Substitutions in a minibinder against a bacterial DUF1579 protein

The target was a bacterial DUF1579 domain-containing protein. Its site was a stretch of beta strands bearing nonpolar and basic side chains, bordered by loops.

Target sequence: MPLPPDANAPSDFDFIIGDWLVKHKRLNARLAGCTEWTEFEGRTSTMKILGGFGNLEDNLLHFPEGAFRAAAMRSYCPTSGTWSIWWLDGRNPTALDTPVVGRFADHVGLFFADDFLDGQPIKVRFIWTARPGAHPRWEQAFSSDQGQTWETNWEMEFIPVGGGEG

The starting design was a helical minibinder of 64 residues: SVADYELDVYMLEQLQKLRAELVAEYGEDGRRGAKASLDRLIDDARRLIRRFQRTPAARRAYLE

Predicted complex (target, then binder):
């Protein structure tokens, strides 16, 4: 039975609620000067939680070496005016990633986290772009120089599959 | 909170760099929609930074 939404819930991520075909592009090696990308497809199903103050995205990703599942959980803090986004890779289900934290203005969301790649400290950046009339897009970039330069290493384009559930 | 303030300062720095990169790559008139969104995010970050700075109890806790 669906739980009622809160009247004051943020609308920033409303564009991503529902079911999507996802076109993925991922860099084969990160922070290594790589120029080779792998393309694959996936599916997502995203539903509101926390009365609309959050959402939960279920993922199926068809990597060339084998499909796997993952989840993204997002929540909004009205006090700070920020969203947090956690990623859980189903292949390593006890290792919840450090959340990225950020905000939207209109149709662009910018998010950051500190993390590590092979023991090296990095900065992580997400950019969400949800322009009206275009498919939503997400990209991830890493920086090994504290945000002075960025290497985009993963892109997603979200294509509607059916009627959205809010 | 102090964590929110530190995020806002970092966000402002990164937003300004992204804005400058768009101008360098596409000129002052290119990608106007993206620039407008970045400008609103910049304004939001500036407002939140100023709000923290005008809150003496929070500022005192940050400095201690």
């Amino acid at each position: 039975m669906p739980l009622p939404p809160d009247a004051n819930a943020p609308s920033d991520f409303d564009f991503i609620i529902g079911d999507w075909l996802v076109k993925h592009k991922r860099l084969n090696a990160r922070l290594a000067g790589c120029t080779e990308w792998t393309e694959f497809e996936g599916r997502t199903s995203t539903m509101k939680i926390l009365g609309g103050f959050g959402n939960l995205e279920d993922n199926l990703l068809h990597f060339p070496e084998g499909a796997f599942r993952a989840a993204a959980m997002r929540s909004y803090c009205p006090t700070s005016g920020t969203w947090s986004i956690w990623w859980l890779d189903g292949r390593n289900p006890t290792a919840l990633d450090t959340p990225v934290v950020g905000r939207f203005a209109d149709h662009v969301g910018l998010f950051f986290a500190d993390d590590f790649l092979d023991g090296q400290p990095i900065k992580v950046r997400f950019i969400w772009t949800a322009r009206p009339g275009a498919h939503p897009r997400w990209e991830q970039a890493f920086s090994s120089d504290q945000g002075q330069t960025w290497e985009t290493n993963w892109e997603m384009e979200f294509i509607p599959v059916g009627g959205g559930e809010g | 909170s102090v964590a929110d303030y530190e995020l806002d300062v970092y966000m402002l720095e990164q937003l300004q760099k992204l804005r400058a990169e768009l101008v360098a790559e596409y000129g002052e008139d290119g990608r106007r929609g993206a620039k407008a969104s970045l400008d609103r995010l910049i304004d939001d970050a500036r407002r939140l930074i100023r709000r923290f700075q005008r809150t003496p109890a929070a500022r005192r806790a940050y400095l201690e």

All structures and changes in binding were computed, and none was confirmed by measurement. Each round altered the current lead, the best design so far, and only a variant that outranked it took its place.

Round 1 made S37M in the binder's second helix, where serine lay against target Val108. Should the binder carry it, affinity was predicted to fall. No reliable bound arrangement emerged, and methionine may have been too long for the space.

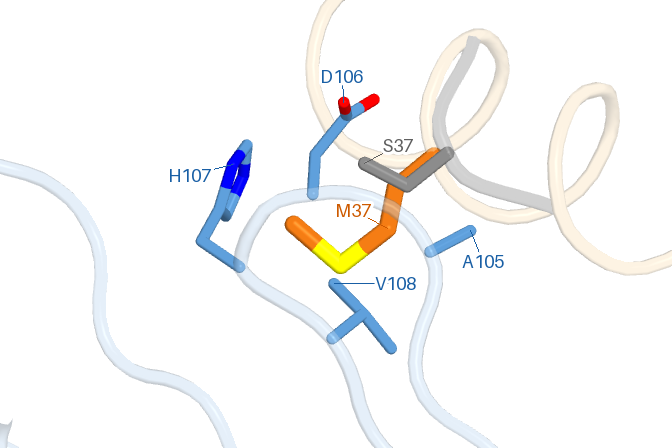
S37M overlaid on the earlier pose near target His107 and Val108, with the old side chain gray, the new orange and target residues blue. In every panel, a dashed line is a polar contact in that particular model; only those that persist from model to model count as bonds in the text.

Round 2 made R31E at a loop arginine close to the like charge of target Arg131. The computed consequence was weakened binding. The binder could not be placed with confidence, so contacts did not explain why a seemingly complementary charge failed to help.

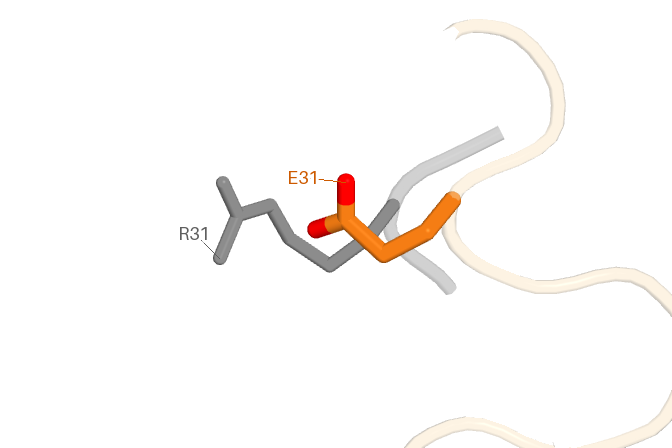
R31E, with no target residue near enough to draw.

Round 3 combined Y10E+L41I. Binder Tyr10 had rested on target Phe112 and Lys123, and binder Leu41 on target Arg103, Phe104 and Ala105. Per the model, the pair probably impaired recognition. The complex was uncertain, and either the lost aromatic ring or the reshaped aliphatic side chain could have contributed.

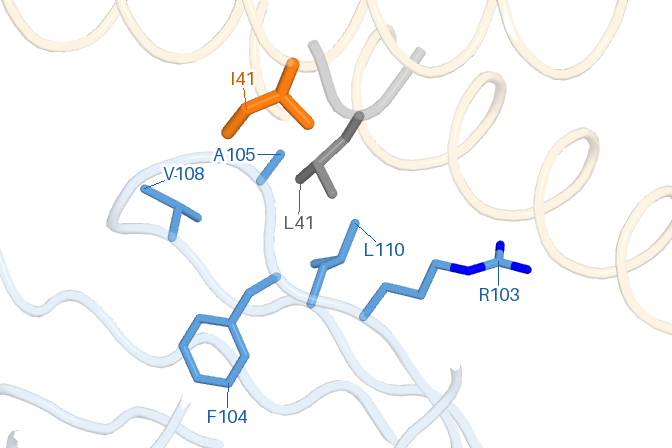
L41I, from Y10E+L41I, beside target Arg103, Phe104 and Ala105.

Round 4 isolated L41I, at the leucine covering target Arg103 through Ala105. Introduced alone, it compromised predicted affinity. No dependable pose resulted, but isoleucine branches nearer the backbone and perhaps fitted this patch less well.

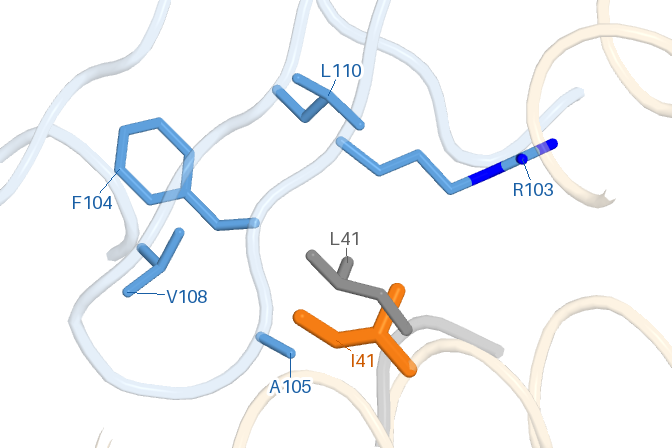
L41I overlaid on the earlier pose beside target Arg103, Phe104 and Ala105.

Round 5 made Q14L in the first helix. The glutamine had touched target Phe112 and Trp150 and hydrogen-bonded to Trp150 and the target's Gly147 backbone. With leucine there, affinity was expected to drop. Although the geometry was unsettled, a leucine side chain cannot supply those hydrogen bonds.

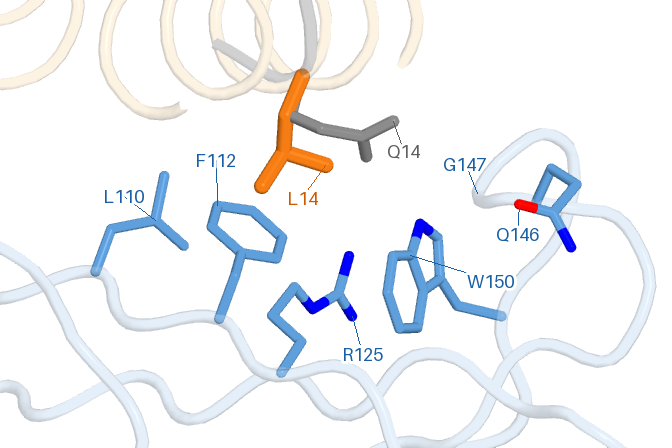
Q14L overlaid on the earlier pose among target Phe112, Gly147 and Trp150.

Round 6 made L7V, where leucine met target Val101. The modelled consequence was weaker binding. No trustworthy complex was obtained; the shorter valine may have fallen short of its partner.

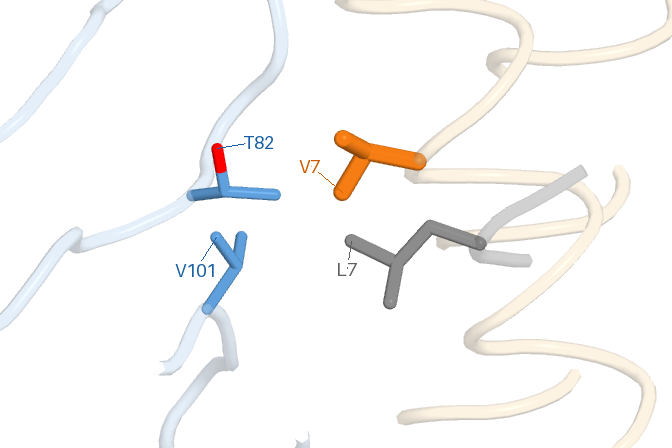
L7V near target Thr82 and Val101.

Round 7 made L41Q, again at the leucine over target Arg103 through Ala105. According to the model, it probably impaired recognition. Its placement was doubtful, but together with L41I it suggested that both nonpolar character and shape mattered here.

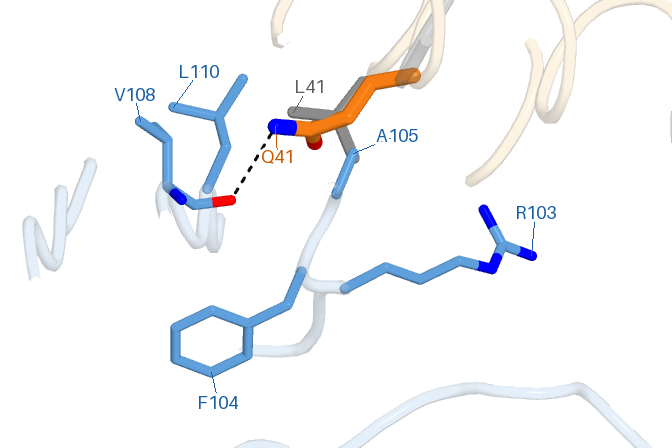
L41Q beside target Arg103, Phe104 and Ala105.

Round 8 joined D4A+L7V, at residues touching target Ser80 and Val101 respectively. Together they gave a lower predicted affinity. The binding mode was unclear, and since L7V had fared worse alone, the role of binder Asp4 stayed open.

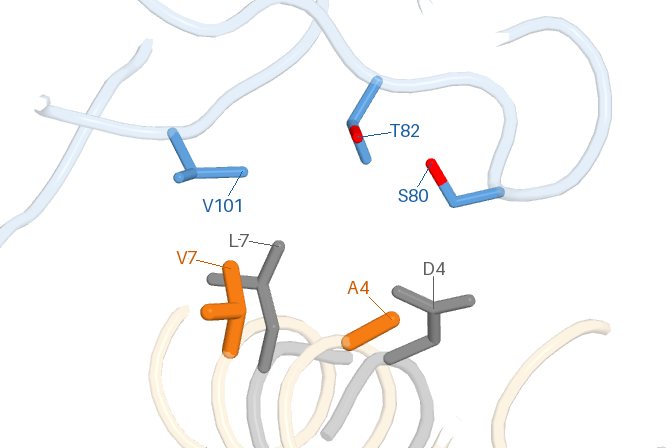
D4A+L7V near target Ser80, Thr82 and Val101.

Round 9 made Q14N+R51V. Binder Gln14 had hydrogen-bonded to target Gly147 and Trp150, whereas binder Arg51 had no steady partner. Should the binder carry both, affinity was predicted to decline. No firm pose was found. Asparagine may have lacked the necessary reach, though its effect was not isolated.

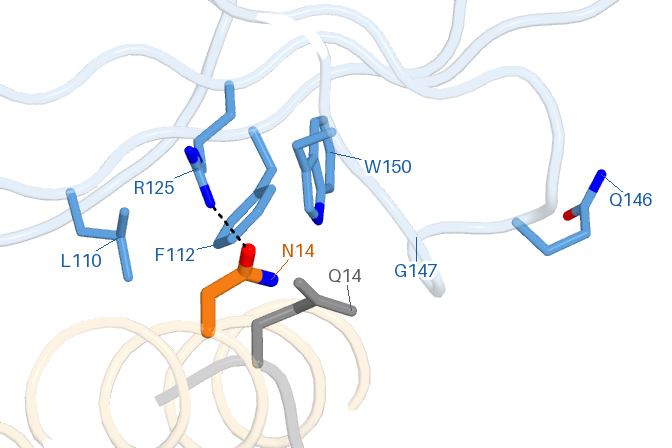
Q14N among target Phe112, Gly147 and Trp150.

Round 10, still on the starting design, made A34I at a second-helix alanine without lasting target contact. The computed consequence was strengthened binding, and the variant became the current lead. Isoleucine only grazed target Val108, but binder Tyr10 gained a hydrogen bond to the target's Gln146 backbone and binder Leu18 reached target Ile127. The added bulk may have helped seat the helices.

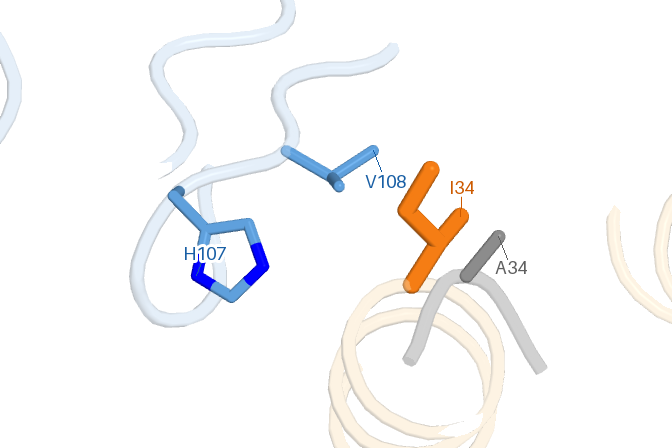
A34I near target His107 and Val108.

Round 11 made D8P+R40P. Binder Asp8 had formed a salt bridge with target Arg103, and binder Arg40 another with target Asp106. Per the model, the pair probably impaired recognition severely. No credible complex remained. Besides removing charges, the prolines likely disrupted both helices, since proline lacks the backbone hydrogen that helical bonding requires.

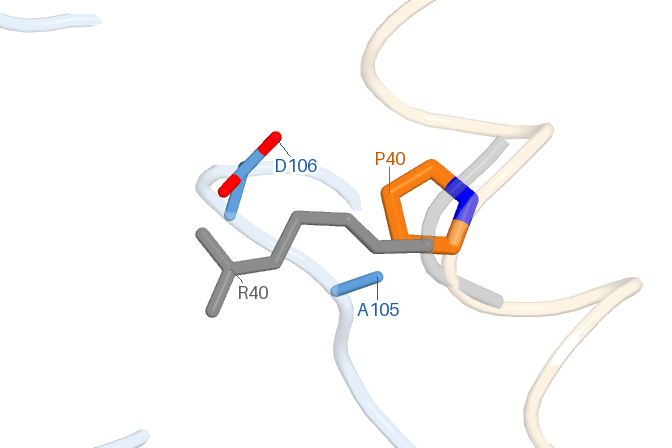
R40P near target Ala105 and Asp106.

Round 12 made Y10F, at the tyrosine that lay on target Phe112 and Lys123 and bonded to the target's Gln146 backbone. It gave a greatly improved predicted affinity and joined A34I in the current lead. Phenylalanine gave up the hydrogen bond but kept the packing and added target Gly147. Binder Ile34 settled onto target Val108, and binder Ser37 hydrogen-bonded to the target's His107 backbone. Removing the hydroxyl plausibly allowed a closer fit across the site.

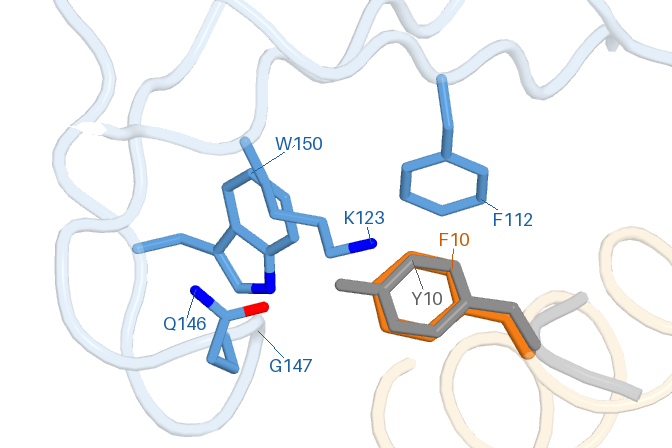
Y10F among target Phe112, Lys123, Gln146 and Gly147.

Round 13 made L7I+R40V, at the leucine on target Val101 and the arginine paired with target Asp106. With both present, affinity was expected to fall sharply. Isoleucine held no steady contact, valine lay on target Ala105 with no salt bridge, and binder Ser37 lost its hydrogen bond. As with L7V, branching near the backbone may have suited position 7 poorly, although neither substitution was tested alone.

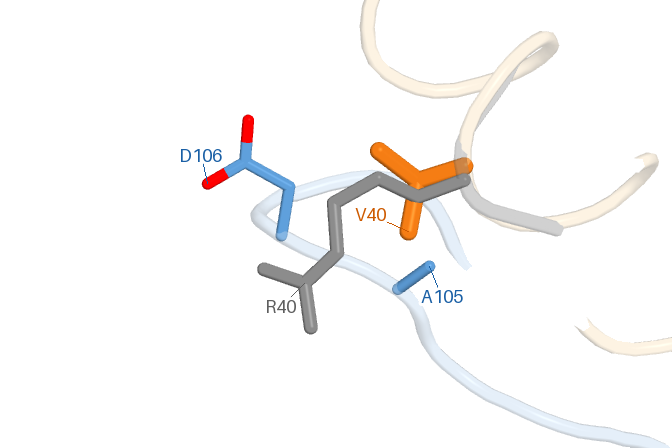
R40V near target Ala105 and Asp106.

Round 14 made R31E+G33D. Binder Arg31 still stood near target Arg131, and binder Gly33 had no regular contact. The predicted consequence was stronger binding, and both entered the current lead. Each new carboxylate formed a salt bridge with target Arg131, the aspartate also pressed against target His107, and binder Phe10 reached target Trp150. Charge complementarity was the likely reason. Since R31E alone had fared worse in the starting design, any benefit from it apparently depended on G33D or the intervening substitutions.

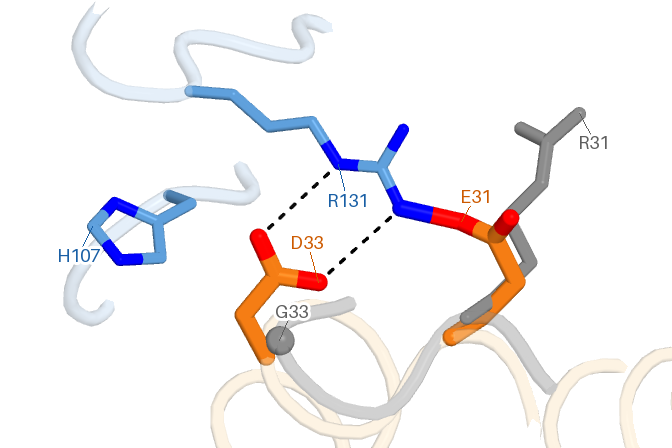
R31E+G33D beside target His107 and Arg131.

Round 15 made Q14R, at the glutamine nestled among target Phe112, Gly147 and Trp150. By the model's account, it probably caused a large loss of recognition. The pose was unreliable; arginine was perhaps too long to reproduce the amide's hydrogen bonds, and it cannot act as an acceptor.

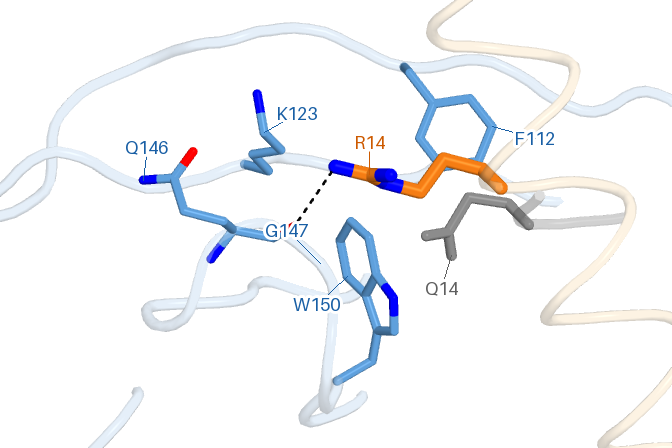
Q14R among target Phe112, Lys123, Gly147 and Trp150.

Round 16 made Q14H+K17Y, replacing that glutamine and a lysine hydrogen-bonded to the target backbone at Gly147 and Gln148. The pair compromised computed affinity. Histidine touched target Leu110, Phe112, Arg125 and Trp150 and bonded to Arg125, while tyrosine found no stable partner. The new bond seemingly did not repay those lost to the target loop.

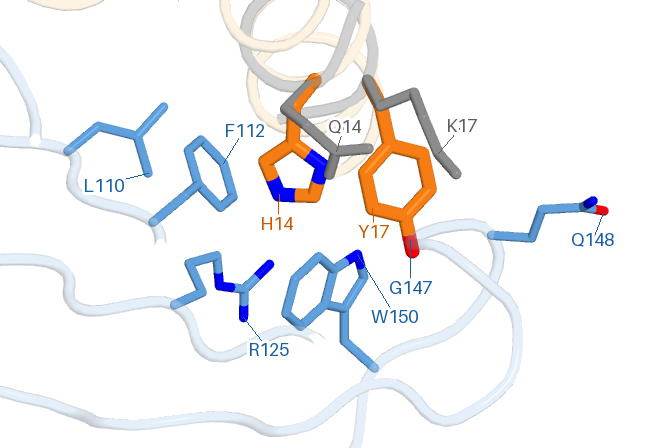
Q14H+K17Y near target Arg125, Gly147, Gln148 and Trp150.

Round 17 made A57E at a third-helix alanine with no persistent target contact. Should the binder carry it, affinity was predicted to hold roughly steady. Glutamate likewise engaged nothing, which probably explained the result, and it was not kept.

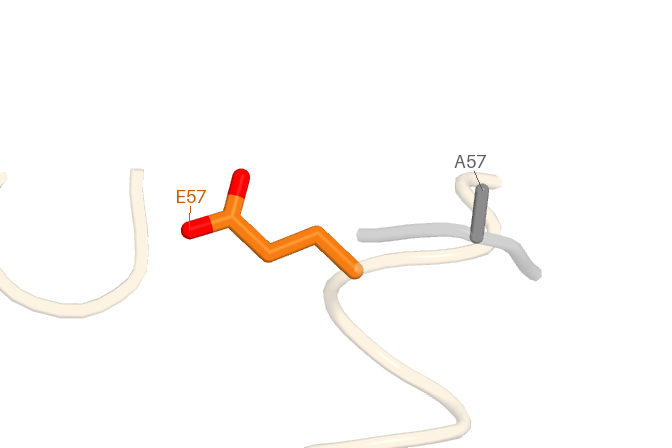
A57E, with the earlier binder overlaid on the new pose and no target residue near enough to draw.

Round 18 repeated Q14L in the current lead, where glutamine still bonded to target Gly147 and Trp150. The modelled consequence was much weaker binding. Again no convincing complex emerged, consistent with a need for the amide's hydrogen bonds.

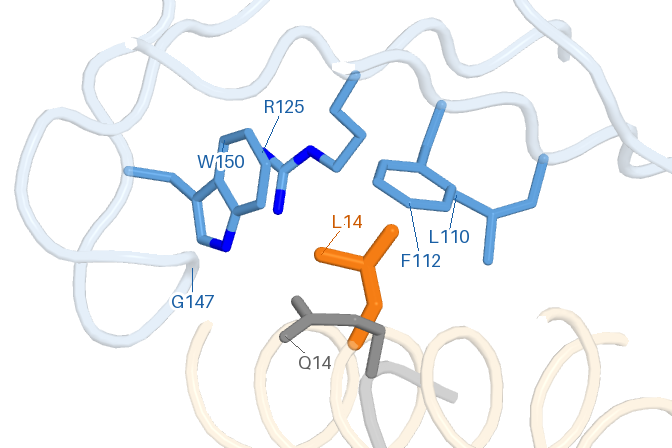
Q14L among target Phe112, Arg125, Gly147 and Trp150.

Round 19 made R40A at the arginine bridging to target Asp106. Per the model, it probably left recognition about intact, and the current lead stood. Alanine only brushed target Ala105 and Asp106, binder Phe10 left target Trp150, and binder Lys17 lost its bond to target Gly147. The salt bridge thus seemed dispensable, and its removal alone was unlikely to explain rounds 11 and 13.

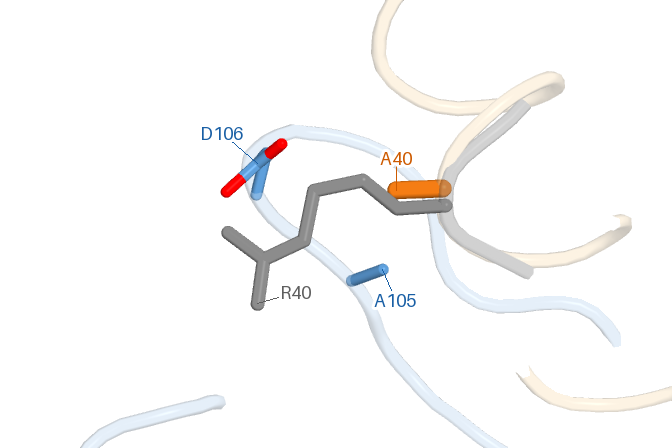
R40A near target Ala105 and Asp106.

The best design carried Y10F+R31E+G33D+A34I, had a confidently modelled interface, and ranked far above the start in predicted binding.

Its sequence: SVADYELDVFMLEQLQKLRAELVAEYGEDGERDIKASLDRLIDDARRLIRRFQRTPAARRAYLE

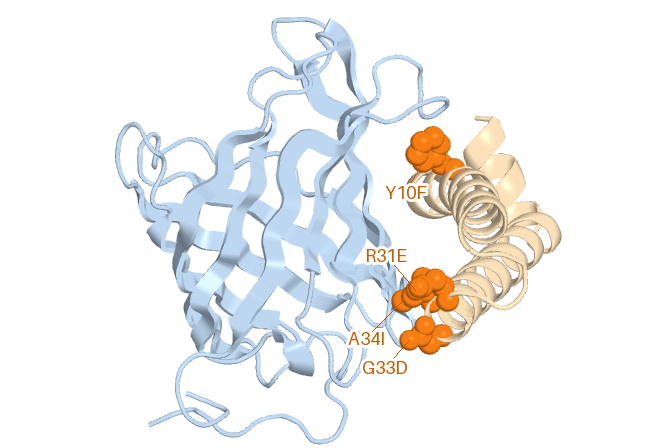
The final complex, with the target pale blue, the binder pale orange and the side chains of Y10F+R31E+G33D+A34I as orange spheres.

The predictions favored a nonpolar face laid across the target's strands. On the first helix, this meant binder Leu7 on target Val101, binder Phe10 on target Phe112 and Lys123, and binder Met11, Leu15 and Leu18, which were never varied, around target Leu110. On the second, it meant binder Ile34 and a small Ser37 by target Val108, with binder Leu41 over target Arg103 through Ala105.

Around that face, they favored glutamine at binder position 14, bonded to target Gly147 and Trp150, and acidic residues together at binder positions 31 and 33, facing target Arg131. Binder Asp8 and Lys17 added polar contacts whose separate worth was untested, while positions 40 and 57 tolerated alanine and glutamate respectively. The predictions argued against replacing Gln14, Leu7 or Leu41 in the binder, even with close relatives, against methionine at position 37, and against prolines in the contacting helices.